# Editing a helical minibinder against a bacterial ferritin-like protein

The starting design, an 88-residue minibinder, laid its second helix across a bacterial ferritin-like domain-containing protein.

Target sequence: MPANSLNDLFRHGLGDIYDAEQQILAVLDQMETETADETIRNRVRKHRDETEQQIQNLERCFELLSAQAPRVQCAAIRGLRDEKRAFQQENPSEQALEVFNLDAANKTEHYEIASYRGLIDQARALGQDDIRRLLEQNLRQEEEMSRWIEEHQPQVLERMQGGTRPRR

Starting design: QSVAERLRRFFRRLRRIGRKFLRRLLRILRKLRRVLSSSSGSASETRQKRTDIYFDLYDARREFRYDYFNAIVEEKKEEEEEEDDDDR

This is the structural model for those sequences.
């Protein structure tokens, strides 16, 4: 009998991203408190609400499988959290922290995007259409957030390079 | 098995989960109280300790969410098993 069926890998992957999304809630709350730019802070707050919905969508996926969520700890998000803790211990300026956080947030989004795309491919191969559609909802939100970050990074970089003077 | 017995088991499970969460939350809040009452080092060090406590709270919330969600899934499975037994 197979020890590592596609179903087992799929359930483990769902557990991994489920843990990741829950860790990300804390990261988003911290980022919100550290962000002076109101436009960025408001987008981060919106994405925290989206992440809560994504966690609910993942729980729905487990319900559709009649499966408990496995207790998987996502090492990738833990690593990103550790990098941020190490950076903060260097006492960065507000501007440096803002640049670091936006860059770190985009790294996080790309990890999630890759994870959801892999899970969507697995769901399709398993014929799990309802689960696939839920994962696609989550993926769209992560793609939108990543795109938003990338559109706003140049402005933040210019502020740091030019000091405190905002551009018009 | 009776519906009453199933519901009693389910609520006992929820009560255990709630107590586990409450105990962990109280430990974290006592840790926070010590950090806030301390005349400890730099402002940066104090900020780091508060950040670590925030992550502790989210870790506790995450564990509770696992426990609660998995209890719901198990109750649904037990309910389905009883319905199958009754279909005869």
């Amino acid at each position: 009998m197979p020890a590592n069926s596609l179903n087992d890998l799929f359930r483990h992957g769902l557990g991994d991203i489920y843990d990741a999304e829950q860790q990300i809630l804390a990261v988003l709350d911290q980022m919100e408190t550290e962000t002076a730019d109101e436009t960025i802070r408001n987008r981060v707050r919106k994405h925290r609400d989206e992440t809560e919905q994504q966690i609910q969508n993942l729980e729905r996926c487990f319900e559709l499988l009649s499966a408990q969520a496995p207790r998987v700890q996502c090492a990738a998000i833990r690593g990103l959290r550790d990098e941020k803790r190490a950076f903060q211990q260097e006492n960065p300026s507000e501007q440096a922290l803002e640049v670091f956080n936006l860059d770190a947030a985009n790294k996080t989004e790309h990890y999630e995007i890759a994870s959801y795309r892999g899970l969507i491919d697995q769901a399709r191969a398993l014929g799990q259409d309802d689960i696939r559609r839920l994962l696609e909802q989550n993926l769209r939100q992560e793609e939108e957030m990543s795109r938003w970050i990338e559109e706003h990074q140049p402005q933040v970089l210019e502020r740091m390079q030019g000091g405190t003077r905002p551009r018009r | 098995q009776s519906v009453a017995e199933r519901l009693r088991r389910f609520f006992r499970r929820l009560r255990r989960i709630g107590r586990k969460f409450l105990r962990r939350l109280l430990r974290i809040l006592r840790k926070l109280r010590r950090v806030l009452s301390s005349s400890s080092g730099s402002a940066s060090e104090t900020r780091q300790k508060r950040t670590d406590i925030y992550f502790d709270l989210y870790d506790a919330r995450r564990e509770f969410r696992y426990d609660y969600f998995n209890a719901i899934v198990e109750e649904k499975k037990e309910e389905e098993e009883e319905e199958d037994d009754d279909d005869r």

At one end of the interface, binder D52 paired with target R85. Further along, binder F55 and Y58 lay against the helix bearing target A26, while binder R61 and R65 reached acidic side chains. Beyond them, binder Y66 through K77 met the target loop running from S66 to V72. All structures and binding effects described here came from computation and have not been tested experimentally.

## F55M and R62G

The F55M and R62G mutant came out far behind the start in the prediction. Binder F55 had rested on target A26, V27, Q30 and R81, and binder R62 had paired with target D19. Losing a ring and introducing helix-weakening glycine could both have mattered, but the mutant could not be placed reliably enough to tell.

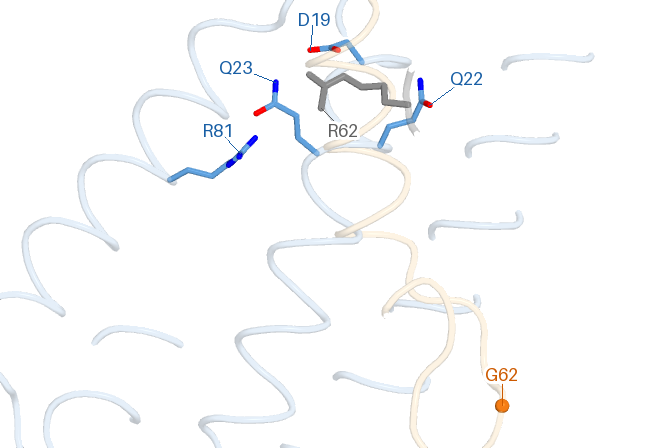
R62G, overlaid on the earlier pose near target D19, Q22 and R81, with the old side chain gray, the new one orange and target residues blue. Here and below, any dashes link polar atoms that lie close in one sampled model; a bond that most other predictions lack is treated as absent in the text.

## D67E and V73A

Together, D67E and V73A were predicted to be tolerated. The longer glutamate kept the salt bridge to target R71, while alanine only grazed target A67 and Q68, where valine had packed. New contacts elsewhere, including a hydrogen bond from binder T51 to target Q88, may have compensated.

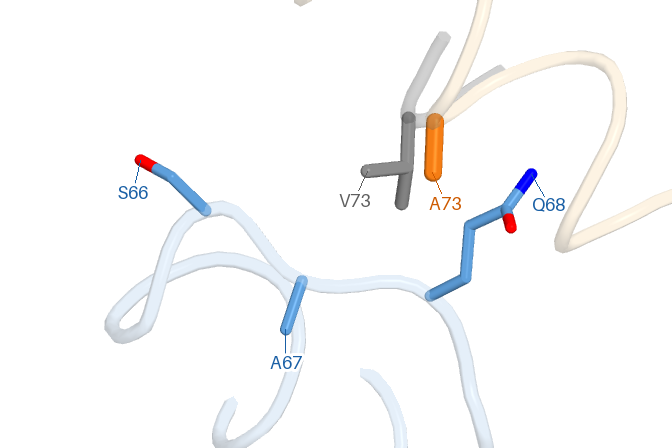
V73A beside target S66, A67 and Q68.

## D67N

D67N left computed binding about level with the start. Asparagine traded the salt bridge to target R71 for a hydrogen bond, suggesting that a neutral polar group sufficed here.

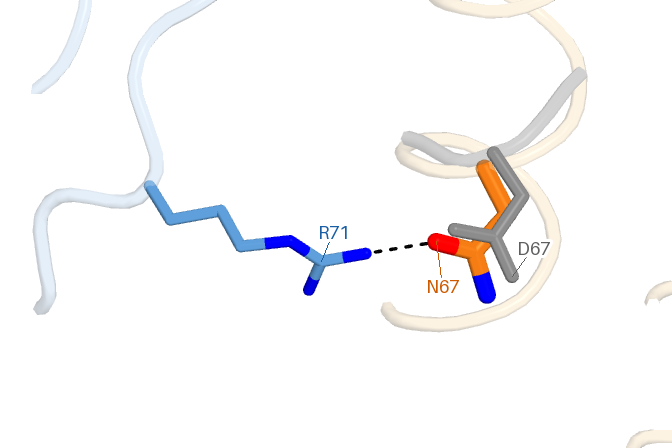
D67N with target R71.

## F55Y

With F55Y, computed binding went up. The ring still covered target A26, V27, Q30 and R81, and tyrosine added a hydrogen bond to Q30. A ring with a polar tip seemed well matched to this small hydrophobic patch with polar edges. This mutant became the current lead.

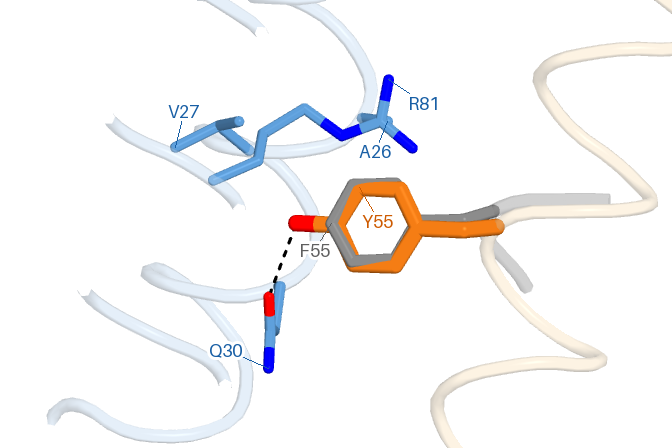
F55Y among target A26, V27, Q30 and R81.

## R62T

R62T was predicted to be harmless, with no gain over the current lead. Threonine kept the contact with target Q22 but gave up both the salt bridge to target D19 and the proximity to positively charged target R81. The lost attraction and the relieved repulsion may have cancelled. The edit was not kept at this step.

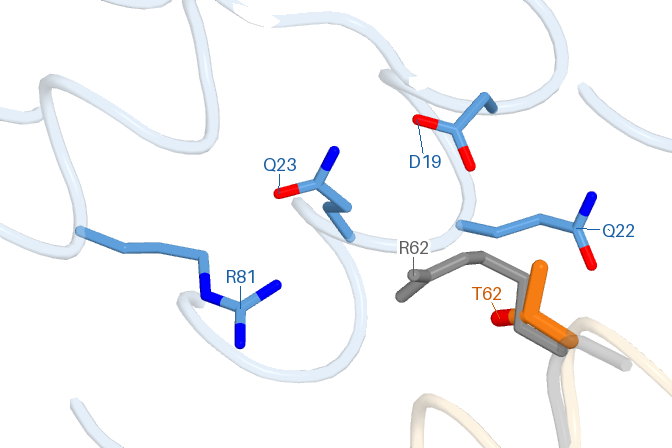
R62T near target D19, Q22 and R81.

## R47K and Y55W

Combining R47K with Y55W was predicted to be damaging. Binder R47 had hydrogen-bonded to target N91, whereas lysine found no lasting partner. Tryptophan still covered target A26, V27 and R81 but lost both the packing and the hydrogen bond to Q30. Either loss could have contributed.

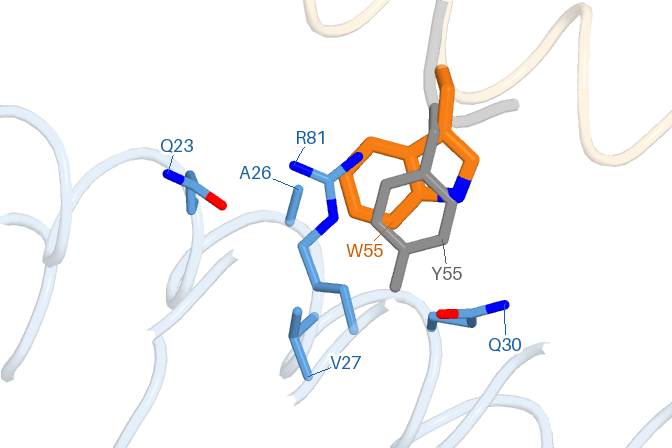
Y55W against target A26, V27, Q30 and R81.

## D52G

Computed binding went down with D52G. The salt bridge to target R85 disappeared, as did the packing of binder Q48 on R85 and of binder Y55 on target V27. The aspartate probably anchored this end of the helix, although glycine's flexibility may have added to the cost.

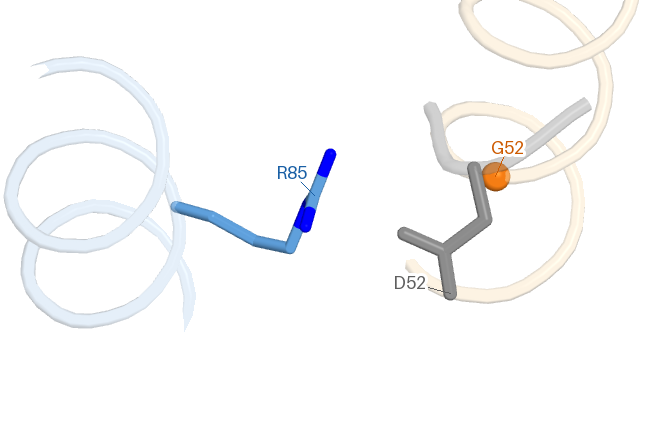
D52G opposite target R85.

## R62T and Y66F

The mutant carrying R62T and Y66F came out ahead in the prediction. Threonine again kept only target Q22. Phenylalanine gave up tyrosine's hydrogen bond to the backbone of target V72, retained target Y18, A69 and R71, and added packing on target D19, the former partner of binder R62.

Since R62T alone had changed little, the gain probably came from Y66F or from the two neighbours settling together. Both edits joined F55Y in the current lead.

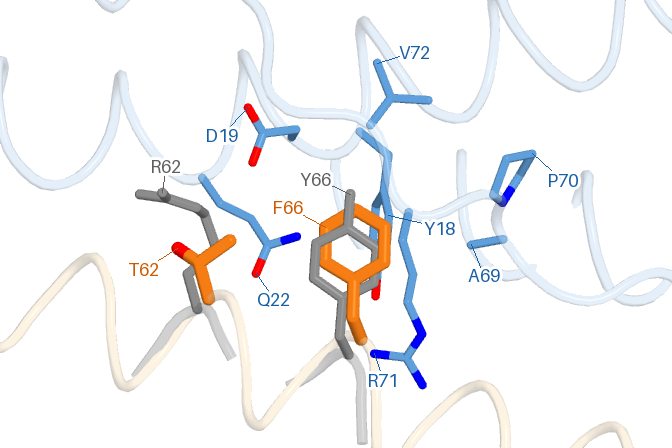
Y66F and R62T near target Y18, D19, Q22, A69, R71 and V72.

## R65N and K77R

R65N with K77R was predicted to be severely harmful. Binder R65 had formed salt bridges with target E52 and E59 and packed on target Q22 and I55. The short, neutral asparagine offered only a hydrogen bond to Q22. At binder position 77, a marginal contact with target S66 vanished. The lost salt bridges were the likelier cause, though neither edit was tried alone.

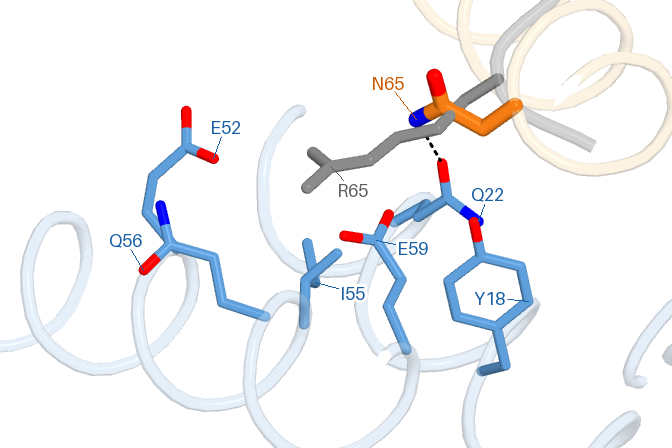
R65N among target Q22, E52, I55 and E59.

## F64Y

F64Y made no real difference to the prediction. Neither ring made sustained contact with the target, so the added hydroxyl apparently had nothing to contribute there.

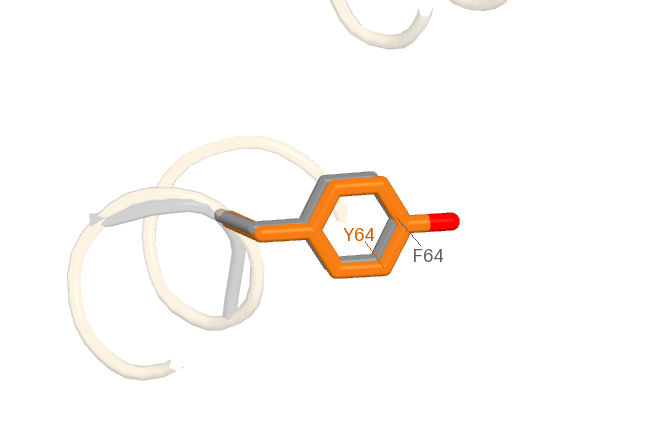
F64Y, with no target residue near enough to draw.

## Y55V and K77Q

The Y55V and K77Q mutant was inferior to the current lead by the score. Valine lost tyrosine's hold on target A26, V27 and Q30 and merely brushed R81. Glutamine gained a hydrogen bond to the backbone of target S66, which lysine had hardly reached. The uncovered patch at binder position 55 seemed the more plausible explanation.

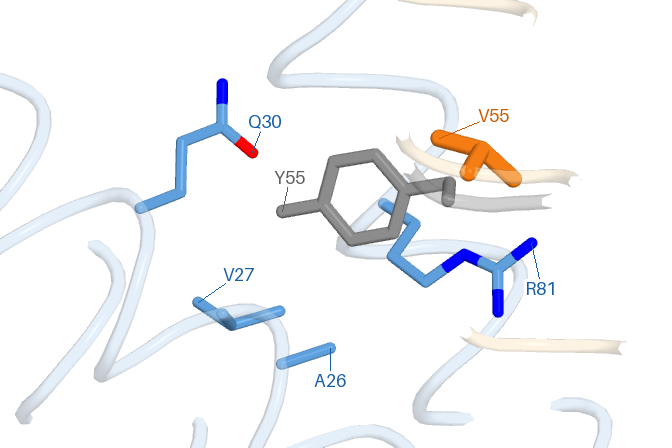
Y55V facing target A26, V27, Q30 and R81.

## R47K

On its own, R47K was predicted to be tolerated. In the current lead, binder R47 only skimmed target Q88, so little was lost when lysine made no stable contact. This pointed toward tryptophan as the problem in the earlier R47K and Y55W pair, although arginine had held a hydrogen bond in that background.

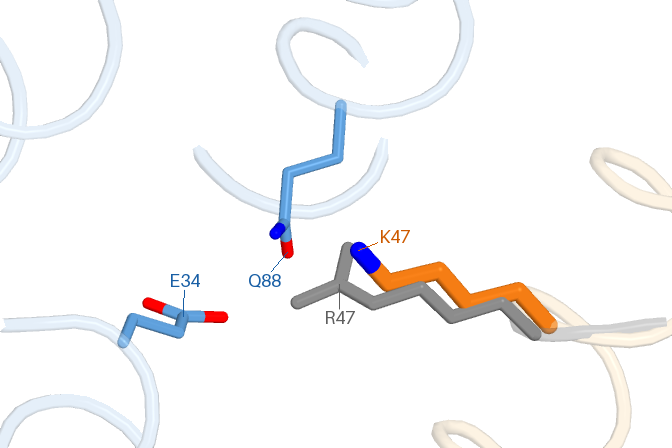
R47K near target E34 and Q88.

## D67E

Computed binding held roughly steady with D67E. The salt bridge to target R71 faded to a glancing contact, while binder E63 regained its own bridge to that arginine. The neighbouring acids appeared able to substitute for each other.

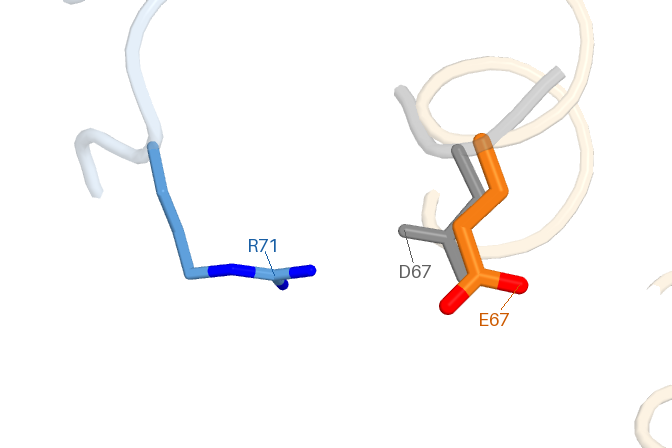
D67E beside target R71.

## Y58A and F66Y

Y58A together with F66Y fell behind in the prediction. Binder Y58 had packed on target L25 and A26 and hydrogen-bonded to target D29. Alanine scarcely reached the surface, and binder Y55 also lost target A26 and V27. The tyrosine restored at binder position 66 gained hydrogen bonds to the backbone of target G15, P70 and V72 but lost phenylalanine's packing on D19. Removing the ring at 58 was a plausible cause, but the reversion at 66 may have contributed.

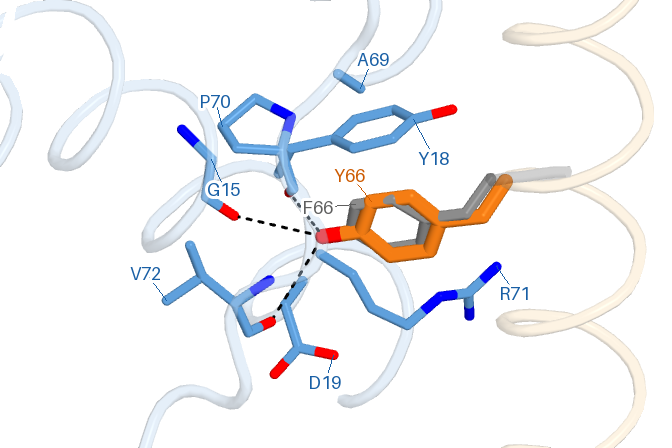
F66Y among target G15, Y18, D19, P70, R71 and V72.

## Q48N and F66V

Paired, Q48N and F66V were predicted to be harmless. Asparagine preserved the contacts with target R85 and Q89. Valine kept target Y18 but lost D19, A69 and R71, while binder S44 gained a hydrogen bond to the backbone of target Q89. The contacts did not readily explain why losing so much packing cost so little.

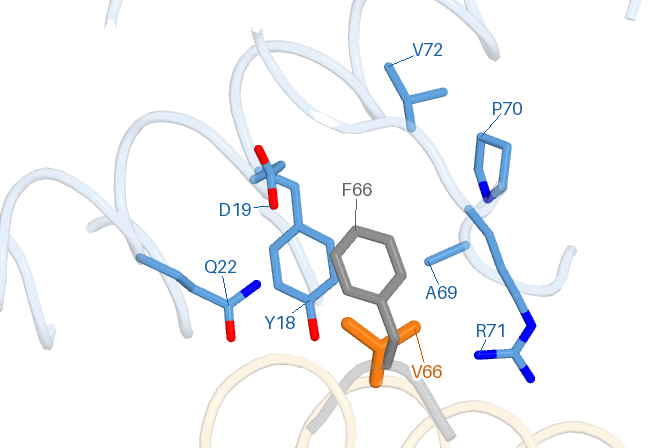
F66V near target Y18, D19, A69 and R71.

## The resulting design

The best design of the run carried F55Y, R62T and Y66F. It came out far ahead of the start in the prediction, with a confidently modelled interface.

Final design: QSVAERLRRFFRRLRRIGRKFLRRLLRILRKLRRVLSSSSGSASETRQKRTDIYYDLYDARTEFRFDYFNAIVEEKKEEEEEEDDDDR

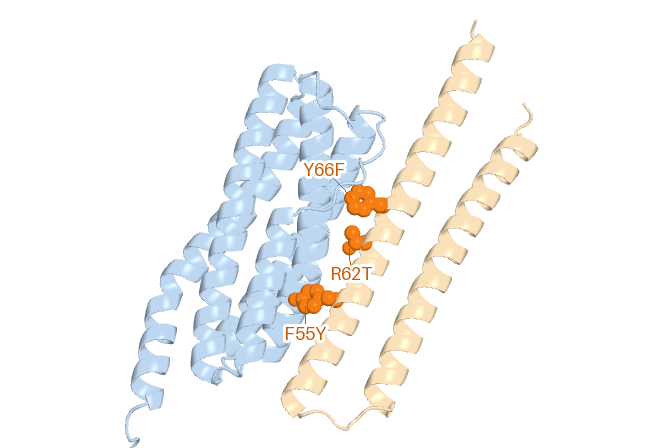
The final complex, with the target pale blue, the binder pale orange and the side chains that differ from the start as orange spheres.

## What the predictions favored

The modelled interface relied on a helix combining aromatic packing with complementary charges. Tyrosine was favored at binder position 55, covering target A26 and V27 while hydrogen-bonding to Q30. The predictions also favored an acid at binder 52 opposite target R85. With less certainty, because their edits came in pairs, they supported tyrosine at binder 58 against target L25 and D29, and a long, positive side chain at binder 65 for target E52 and E59.

At binder 66, phenylalanine against target Y18 did well alongside threonine at 62. Valine was tolerated in one pair, so nonpolar character may have mattered more than the ring. Binder positions 47, 48, 64, 67 and 73 accepted the modest changes tried. Binder F69, against target F62, and binder N70, along the target loop, were part of the interface throughout but were never edited.

The predictions argued against glycine in the binding helix, against replacing the tyrosine at 55 with valine or tryptophan, and against shortening the side chains at 58 and 65, though of these only D52G was tested alone.